Reading mutations in a nanobody designed against AcrIIC3

The target is the protein AcrIIC3, with this sequence: MSMKEHTKISPDTRRKVRKRDKDCCILCGRPWYLECAHYISRAQGGMGIPENLVMLCRDCHFKYDNGGYREEFKKYIRDYLNSTYKNWDEKKLVYDKYSWVGGSDED

The starting nanobody, numbered sequentially along its chain and not by an antibody scheme, is: EVQLVESGGGLVQPGGSLRLSCVGSGRTYDIIQMGWYRQAPGQEPEFLARISKNGVALYADSVKGRFTISRDLAKSTVYLQMDYLKPEDTAVYYCNALVRDESGPAWGQGTQVTVSS

The two are predicted to dock like this:
């Protein structure tokens, strides 16, 4: 399996995250133009799992990915996810291709 | 369930200060995050500030540097310190909380803030 597949968000995962986050942007509370956003980006190997995902409105998602607000928003999102899951570990959110067993058919 | 009660609103002159309080009761341990919003007549509600369970604060650009959110865990209370108030800050101010295992946020009744000379 590739990094693209491990970082992709399944429909079931998207539904879980939307329900967890009460159909609202967790940063501003806006209930429209919602997107399911990676805490650790796909480009950095962030997996498409609920522990790495939050609902953000389009504006907050853009600011997180592309604006000067990234560190401020990251701090809040990290605390939100860490408060939501008991054994949340930021280091376990990144796809690690070296964890694959079998050696011969590595994807 | 969680009940929220805002207080501290009132009439203040431009440049003045107010401190809003939001006292929570009920299942306060289950509160995930608390926030402040405001709404002026004919406008959409505006996010102002939010504080996480562990005290991490986030502010809207419109109020950064003038408003400060804080909390007192022993009193289950969140505060909004509002400094350098402008007529544009006139609105009803609402506290809300996201509560574990509830379908939507709990809201207070709102407190009126009027900034006028």
């Amino acid at each position: 399996m590739s990094m693209k597949e491990h970082t992709k968000i399944s429909p079931d995962t998207r539904r879980k995250v939307r329900k967890r986050d009460k159909d609202c942007c967790i940063l501003c509370g806006r209930p429209w133009y919602l997107e399911c956003a990676h805490y650790i980006s796909r480009a950095q190997g962030g997996m498409g799992i609920p522990e790495n995902l939050v609902m953000l409105c389009r504006d907050c998602h853009f600011k997180y990915d592309n604006g000067g607000y990234r560190e401020e928003f990251k701090k809040y999102i990290r605390d939100y996810l860490n408060s939501t899951y008991k054994n949340w570990d930021e280091k376990k959110l990144v796809y690690d291709k070296y964890s694959w067993v079998g050696g011969s058919d590595e994807d | 369930e969680v009940q929220l009660v805002e207080s501290g609103g009132g009439l203040v002159q431009p440049g003045g200060s107010l401190r809003l309080s939001c006292v929570g009761s009920g299942r306060t341990y289950d509160i995930i995050q608390m926030g402040w919003y405001r709404q002026a007549p004919g406008q959409e509600p505006e996010f102002l500030a939010r504080i996480s369970k562990n005290g991490v604060a986030l502010y809207a650009d419109s109020v950064k540097g003038r408003f400060t959110i804080s909390r007192d865990l022993a009193k289950s209370t969140v505060y909004l310190q509002m400094d350098y108030l402008k007529p544009e800050d006139t609105a009803v101010y609402y506290c809300n909380a996201l509560v574990r295992d509830e379908s939507g946020p709990a809201w207070g009744q709102g407190t009126q803030v009027t900034v006028s000379s």

All structures and binding outcomes here are computed predictions, and none has been tested by experiment.

What happens when the nanobody's CDR3 loop takes the mutation S to P at position 103? Result: the modelled interface improves, and the mutation is kept. Both serine and proline only graze the target's K22, so contacts do not explain the gain. Proline restricts the backbone and may steady the loop.

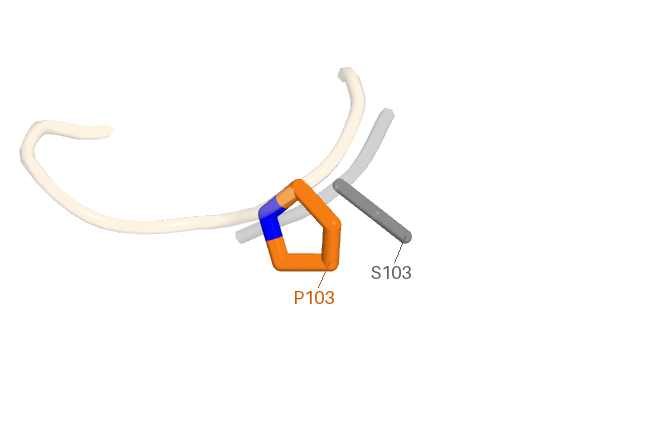
S to P at position 103, with the old side chain gray and the new one orange; target residues, blue in these close-ups, are too distant to appear here. Only one of the repeated predictions is pictured each time, with dashes for its possible hydrogen bonds; the text goes by what most predictions agree on, which may be fewer bonds.

How does N to L at position 54, in CDR2, compare with the best design so far? Result: it comes out behind in the prediction. Asparagine lies against the target's D79 and hydrogen bonds to it. Leucine keeps the contact but can bond only through the backbone, and the binder's S52 now also leans on D79. A greasy side chain is probably a poor neighbor for this charged helix residue.

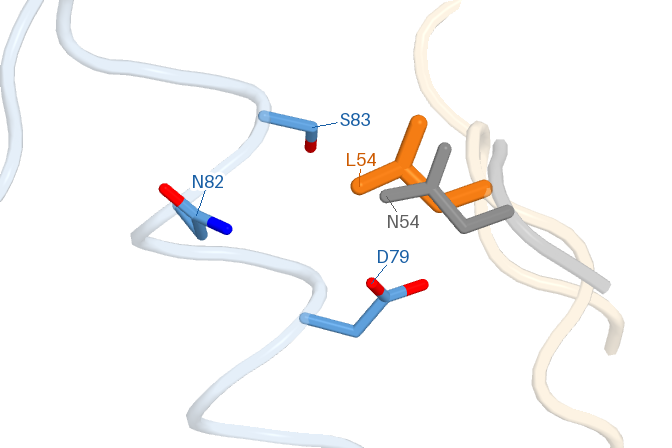
N to L at position 54, beside the target's D79, N82 and S83.

What about Y to D at position 59, also in CDR2? Result: the modelled interface deteriorates. Tyrosine merely brushes the target's E72, whereas aspartate puts a negative charge near that negative glutamate. Repulsion is the likely cost, despite a new salt bridge from the binder's D61 to the target's K63.

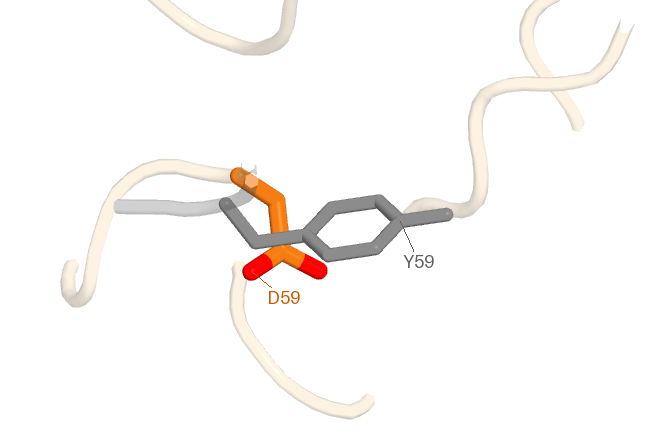
Y to D at position 59, with no target residue near enough to draw.

What follows from Q to Y at position 33, in CDR1? Result: this variant falls behind in the prediction. Glutamine hydrogen bonds to the target's Y76, but the bulkier tyrosine makes only glancing contact with I26 and Y76, and the binder's S52 stops resting on Y76. The binder's Y37 gains a bond to the target's G29 backbone and its R50 meets C28, but these apparently cannot offset the weaker hold on Y76.

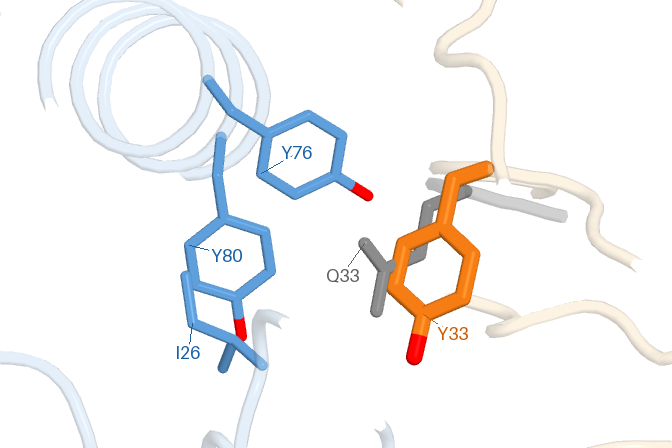
Q to Y at position 33, with the target's I26, Y76 and Y80.

The next round combines R to D at position 50, S to Y at position 52 and N to R at position 54 in CDR2 with L to D at position 98 in CDR3. What do they do together? Result: the design comes out far behind in the prediction, with no reliable placement on the target. Previously, the binder's R50 bonded to the target's L27 backbone, R50 and S52 lay against Y76, S52 and N54 bonded to D79, and L98 touched K22. Charge or size changes at all these positions, so no single mutation can be blamed.

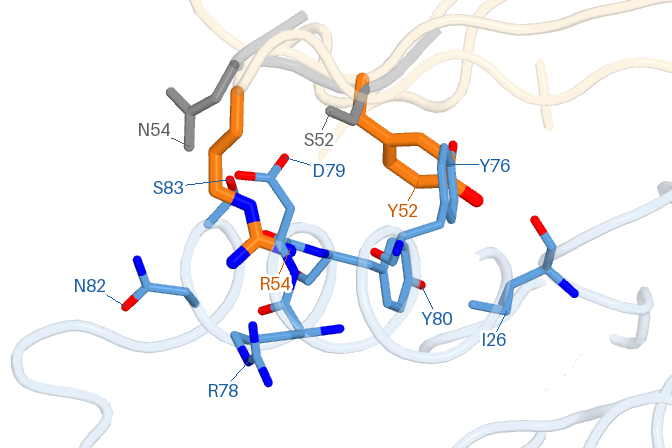
N to R at position 54 and S to Y at position 52, laid onto the earlier design's pose near the target's Y76, D79 and Y80.

What does S to A at position 52 do on its own? Result: the modelled interface deteriorates sharply, and the binding arrangement becomes uncertain. Serine sits against the target's Y76 and hydrogen bonds to D79. Alanine differs only in lacking the hydroxyl, which suggests that this small polar group is an important anchor.

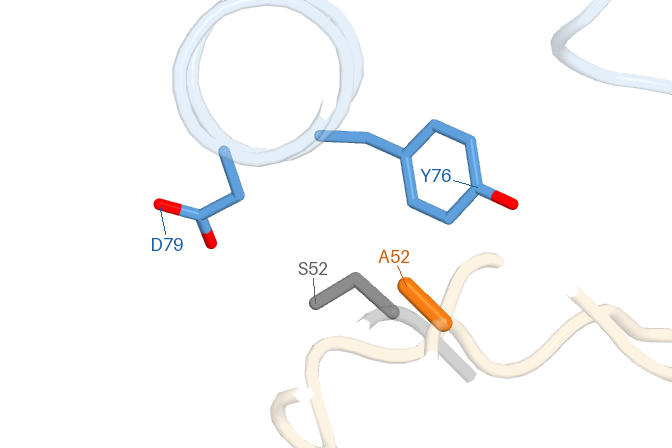
S to A at position 52, next to the target's Y76 and D79.

How does the design fare with R to K at position 50, L to A at position 58, L to M at position 98 and R to Y at position 100? Result: it lands far behind in the prediction, without a dependable docking geometry. In CDR2, lysine keeps the charge of R50 but has less reach for the target's L27 backbone, while alanine removes most of a leucine that nestles among the target's L27, E72, F73 and Y76. In CDR3, L98 touched the target's K22 and R100 had no lasting partner. The CDR2 losses are plausible causes, though neither is isolated.

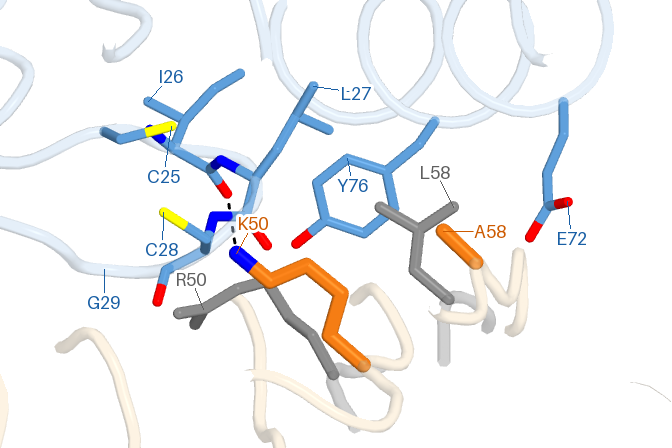
R to K at position 50 and L to A at position 58, with target residues including L27, E72 and Y76.

What if CDR2 takes R to G at position 50, N to L at position 54, V to M at position 56 and L to K at position 58? Result: there is a large deterioration in the modelled interface, and no trustworthy complex emerges. Glycine removes the arginine that reached the target's L27, and leucine repeats an earlier setback beside D79. Methionine lengthens a side chain already resting on the target's K75, Y76 and D79, and lysine brings charge to a largely hydrophobic patch. Their separate shares are unknown.

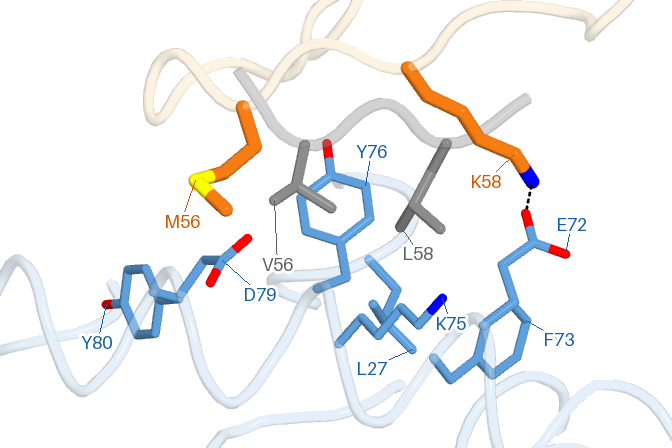
L to K at position 58 and V to M at position 56, with target residues including L27, F73, Y76 and D79.

What is the effect of L to F at position 58 alone? Result: it comes out behind in the prediction. Phenylalanine retains leucine's contacts with the target's L27, F73 and Y76 but loses E72, while the binder's S52 settles against D79. Hydrophobicity alone seems insufficient, and branched leucine probably fits better than a flat ring.

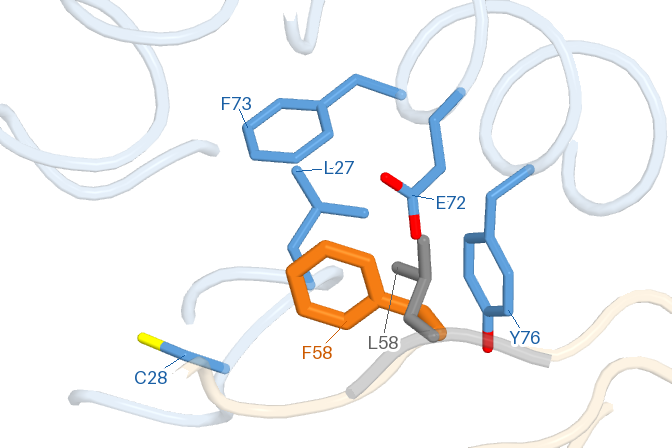
L to F at position 58, among the target's L27, C28, E72, F73 and Y76.

Back in CDR3, how does P to Y at position 105 turn out? Result: the modelled interface improves, making this the best design so far. Proline has no consistent contact, whereas tyrosine lies against the target's loop residues K22 and C24. Its ring can cover the hydrocarbon stretch of lysine, which plausibly explains the gain. Elsewhere, the binder's I32, R50 and S52 come to rest on the target's S83, I26 and D79, respectively, although R50 loses its bond to the L27 backbone.

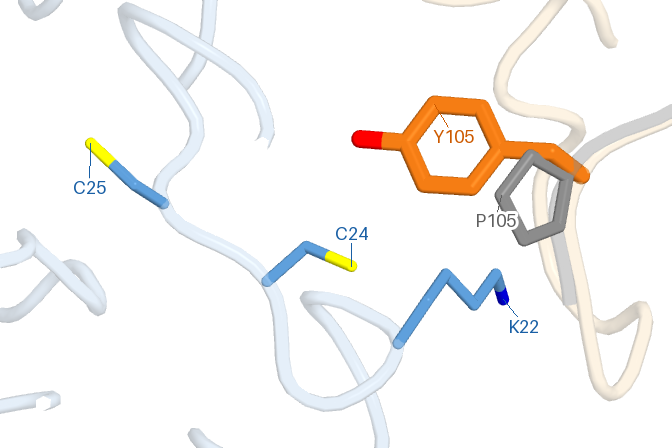
P to Y at position 105, with the target's K22, C24 and C25.

What comes of combining I to V at position 32, in CDR1, with S to T at position 52, K to R at position 53 and N to G at position 54? Result: the combination comes out ahead in the prediction, and all these mutations are carried forward. V32 keeps contact with the target's Y80 and S83 and adds T84. T52 preserves the hydroxyl and the bond to D79, still touches Y76, and also reaches Y80, as the binder's Q33 now does.

Other contacts fade. R53 only skims the target's S83, where lysine rested, and G54 keeps just a backbone bond to D79. The binder's Q33 loses a bond to the target's I26 backbone, and R50 no longer lies against I26. A closer fit around the target's Y80 may explain the gain, but the credit belongs to the group.

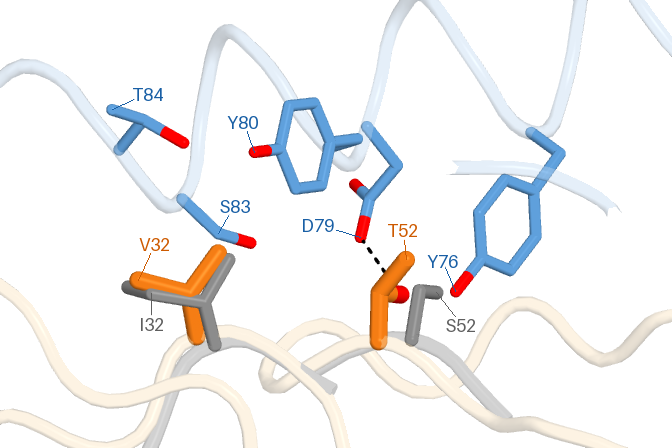
S to T at position 52 and I to V at position 32, along the target's Y76, D79, Y80, S83 and T84.

How does a charge reversal in CDR3, D to R at position 101, play out? Result: the modelled interface deteriorates. Aspartate lightly touches the target's K22, while arginine finds no steady partner. The binder's V99 also loses its backbone bond to K22, and V32 loses the target's T84. A positive charge near that lysine may unsettle the loop.

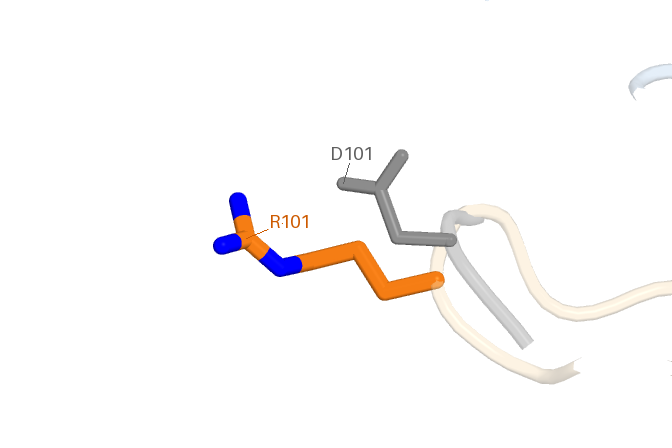
D to R at position 101, with no target residue close enough to show.

What does Q to L at position 33 bring? Result: the prediction puts it behind. Leucine touches the target's Y76 and Y80 but cannot supply glutamine's hydrogen bond to Y76. The binder's V32, R50 and T52 slip off the target's T84, L27 and Y80, respectively, although R50 gains a bond to the C25 backbone and R53 meets S83. Tyrosine here also lost the Y76 bond, which suggests that the bond matters.

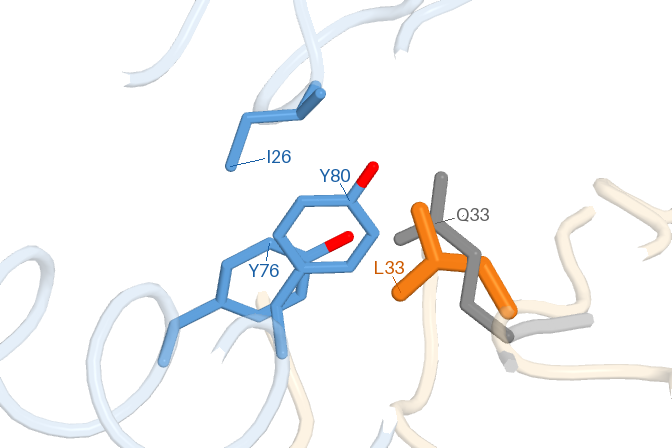
Q to L at position 33, near the target's I26, Y76 and Y80.

And I to V at position 51, in CDR2? Result: the prediction is about level, so isoleucine stays. Either residue makes only marginal contact with the target's Y76, so trimming a carbon probably removes little that the interface uses.

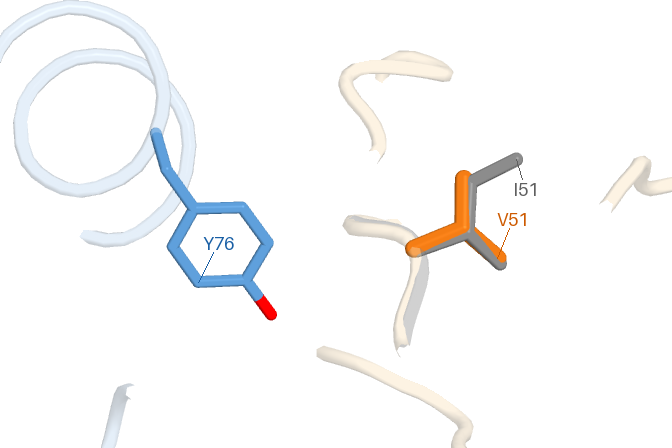
I to V at position 51, with the target's Y76.

What happens with T to D at position 52, Y to A at position 59, V to L at position 99 and Y to K at position 105? Result: the modelled interface deteriorates greatly, leaving the nanobody's placement in doubt. Aspartate replaces a hydrogen bond donor to the target's D79 with a like charge, and lysine puts positive charge where tyrosine covered K22 and C24. Both could be repulsive, but neither is tested alone. Of the other replaced residues, Y59 only grazed the target's E72 and V99 bonded to K22 through its backbone.

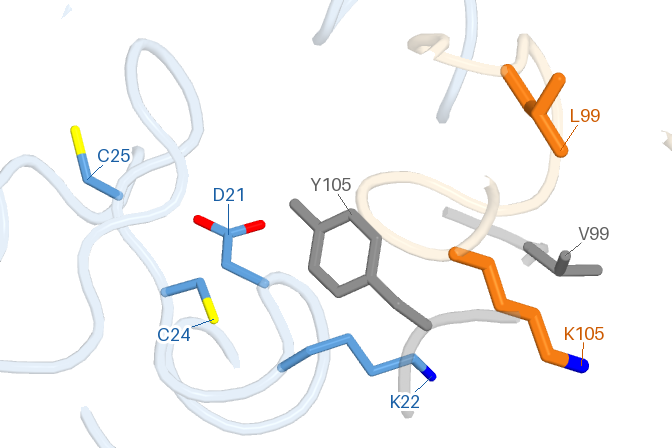
Y to K at position 105 and V to L at position 99, by the target's D21, K22, C24 and C25.

Where does V to T at position 56 leave the design? Result: the modelled interface is essentially unchanged, and valine is retained. The similarly shaped threonine keeps the contacts with the target's K75, Y76 and D79, and bonds to D79 through both side chain and backbone. The binder's G54 loses its own bond to D79, so gain and loss may cancel.

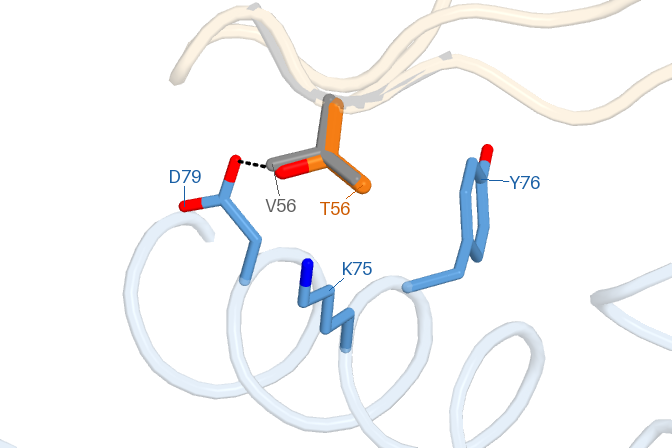
V to T at position 56, against the target's K75, Y76 and D79.

How does L to R at position 58 fare? Result: it trails in the prediction. Arginine still touches the target's L27, F73 and Y76 and adds a bond to the L27 backbone, while the binder's R50 gains one to the C25 backbone. Yet, like phenylalanine, it loses contact with the target's E72, despite its opposite charge. Leucine's shape appears to be worth more than the extra bonds.

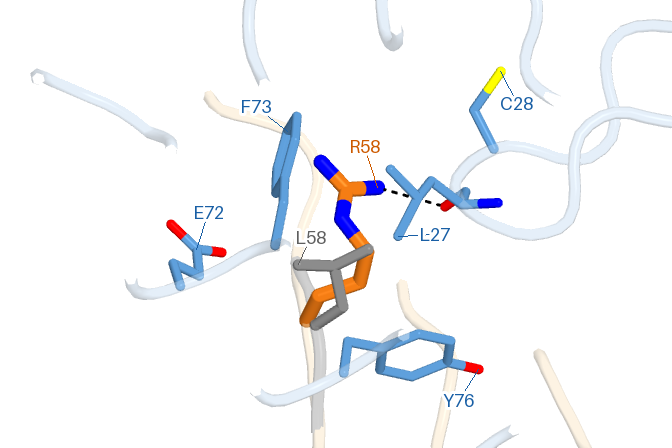
L to R at position 58, among the target's L27, C28, E72, F73 and Y76.

What about G to T at position 54? Result: the modelled interface deteriorates. Glycine bonds to the target's D79 through its backbone, whereas threonine presses against D79 and bonds through its side chain. Meanwhile, the binder's V32 and T52 lose the target's T84 and Y80, respectively. The added bulk may keep these neighbors from settling onto the helix.

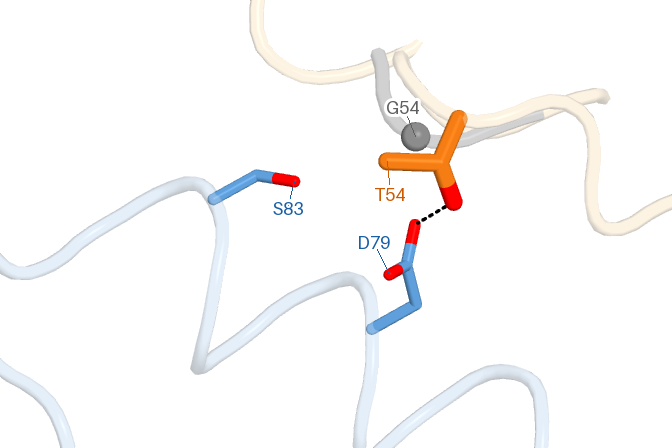
G to T at position 54, beside the target's D79 and S83.

What does G to L at position 55, next door, do? Result: it comes out roughly even in the prediction, and glycine stays. Both residues only brush the target's D79, so the leucine probably points away from the interface. The binder's V32 loses the target's T84 with no evident cost.

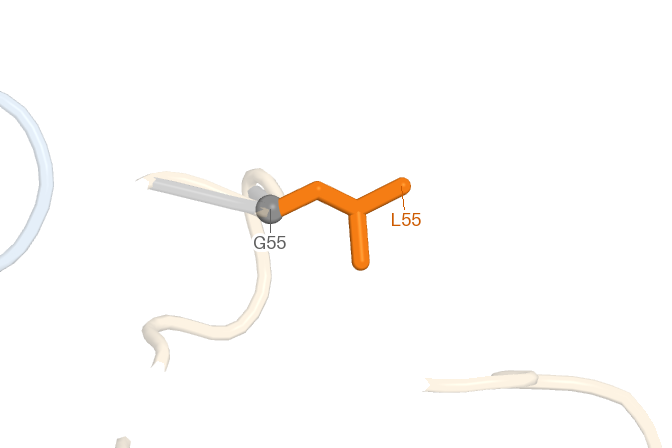
G to L at position 55, with no target residue within drawing range.

The best design overall carries V32, T52, R53, G54, P103 and Y105. It comes out far ahead of the start in the prediction, with a confidently modelled interface. Its sequence is: EVQLVESGGGLVQPGGSLRLSCVGSGRTYDIVQMGWYRQAPGQEPEFLARITRGGVALYADSVKGRFTISRDLAKSTVYLQMDYLKPEDTAVYYCNALVRDEPGYAWGQGTQVTVSS

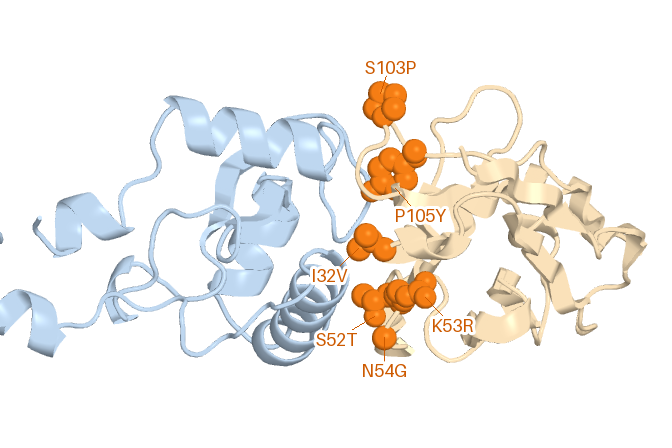
The whole final complex, with the target pale blue, the binder pale orange and side chains that differ from the start as orange spheres.

What does AcrIIC3 want from a binder? On its helical surface around Y76, D79 and Y80, the predictions favor a small hydroxyl-bearing residue at binder position 52, glutamine at 33 to bond with Y76, and a compact branched residue, valine or threonine, at 56. Valine at 32 and glycine at 54 belong to the favored combination. Leucine is preferred at 58, where it meets the target's L27, E72, F73 and Y76.

Along the target's loop, the predictions favor tyrosine at binder position 105 against K22 and C24, with proline at 103. The final model also has the binder's R50 bonding to the backbone of the target's I26 and L27, and the CDR3 backbone bonding to K22. The framework's F47, D61 and K64 meet the target's C28, Y69 and E72, respectively. None of these binder residues is mutated alone, so their individual worth is less certain.

The predictions disfavor removing the hydroxyl at binder position 52, losing the bond from 33 to the target's Y76, and placing leucine or threonine at 54 or a larger residue at 58. They also argue against negative charge near the target's E72 and positive charge near its K22. An added hydrogen bond is not predicted to help when the surrounding fit suffers.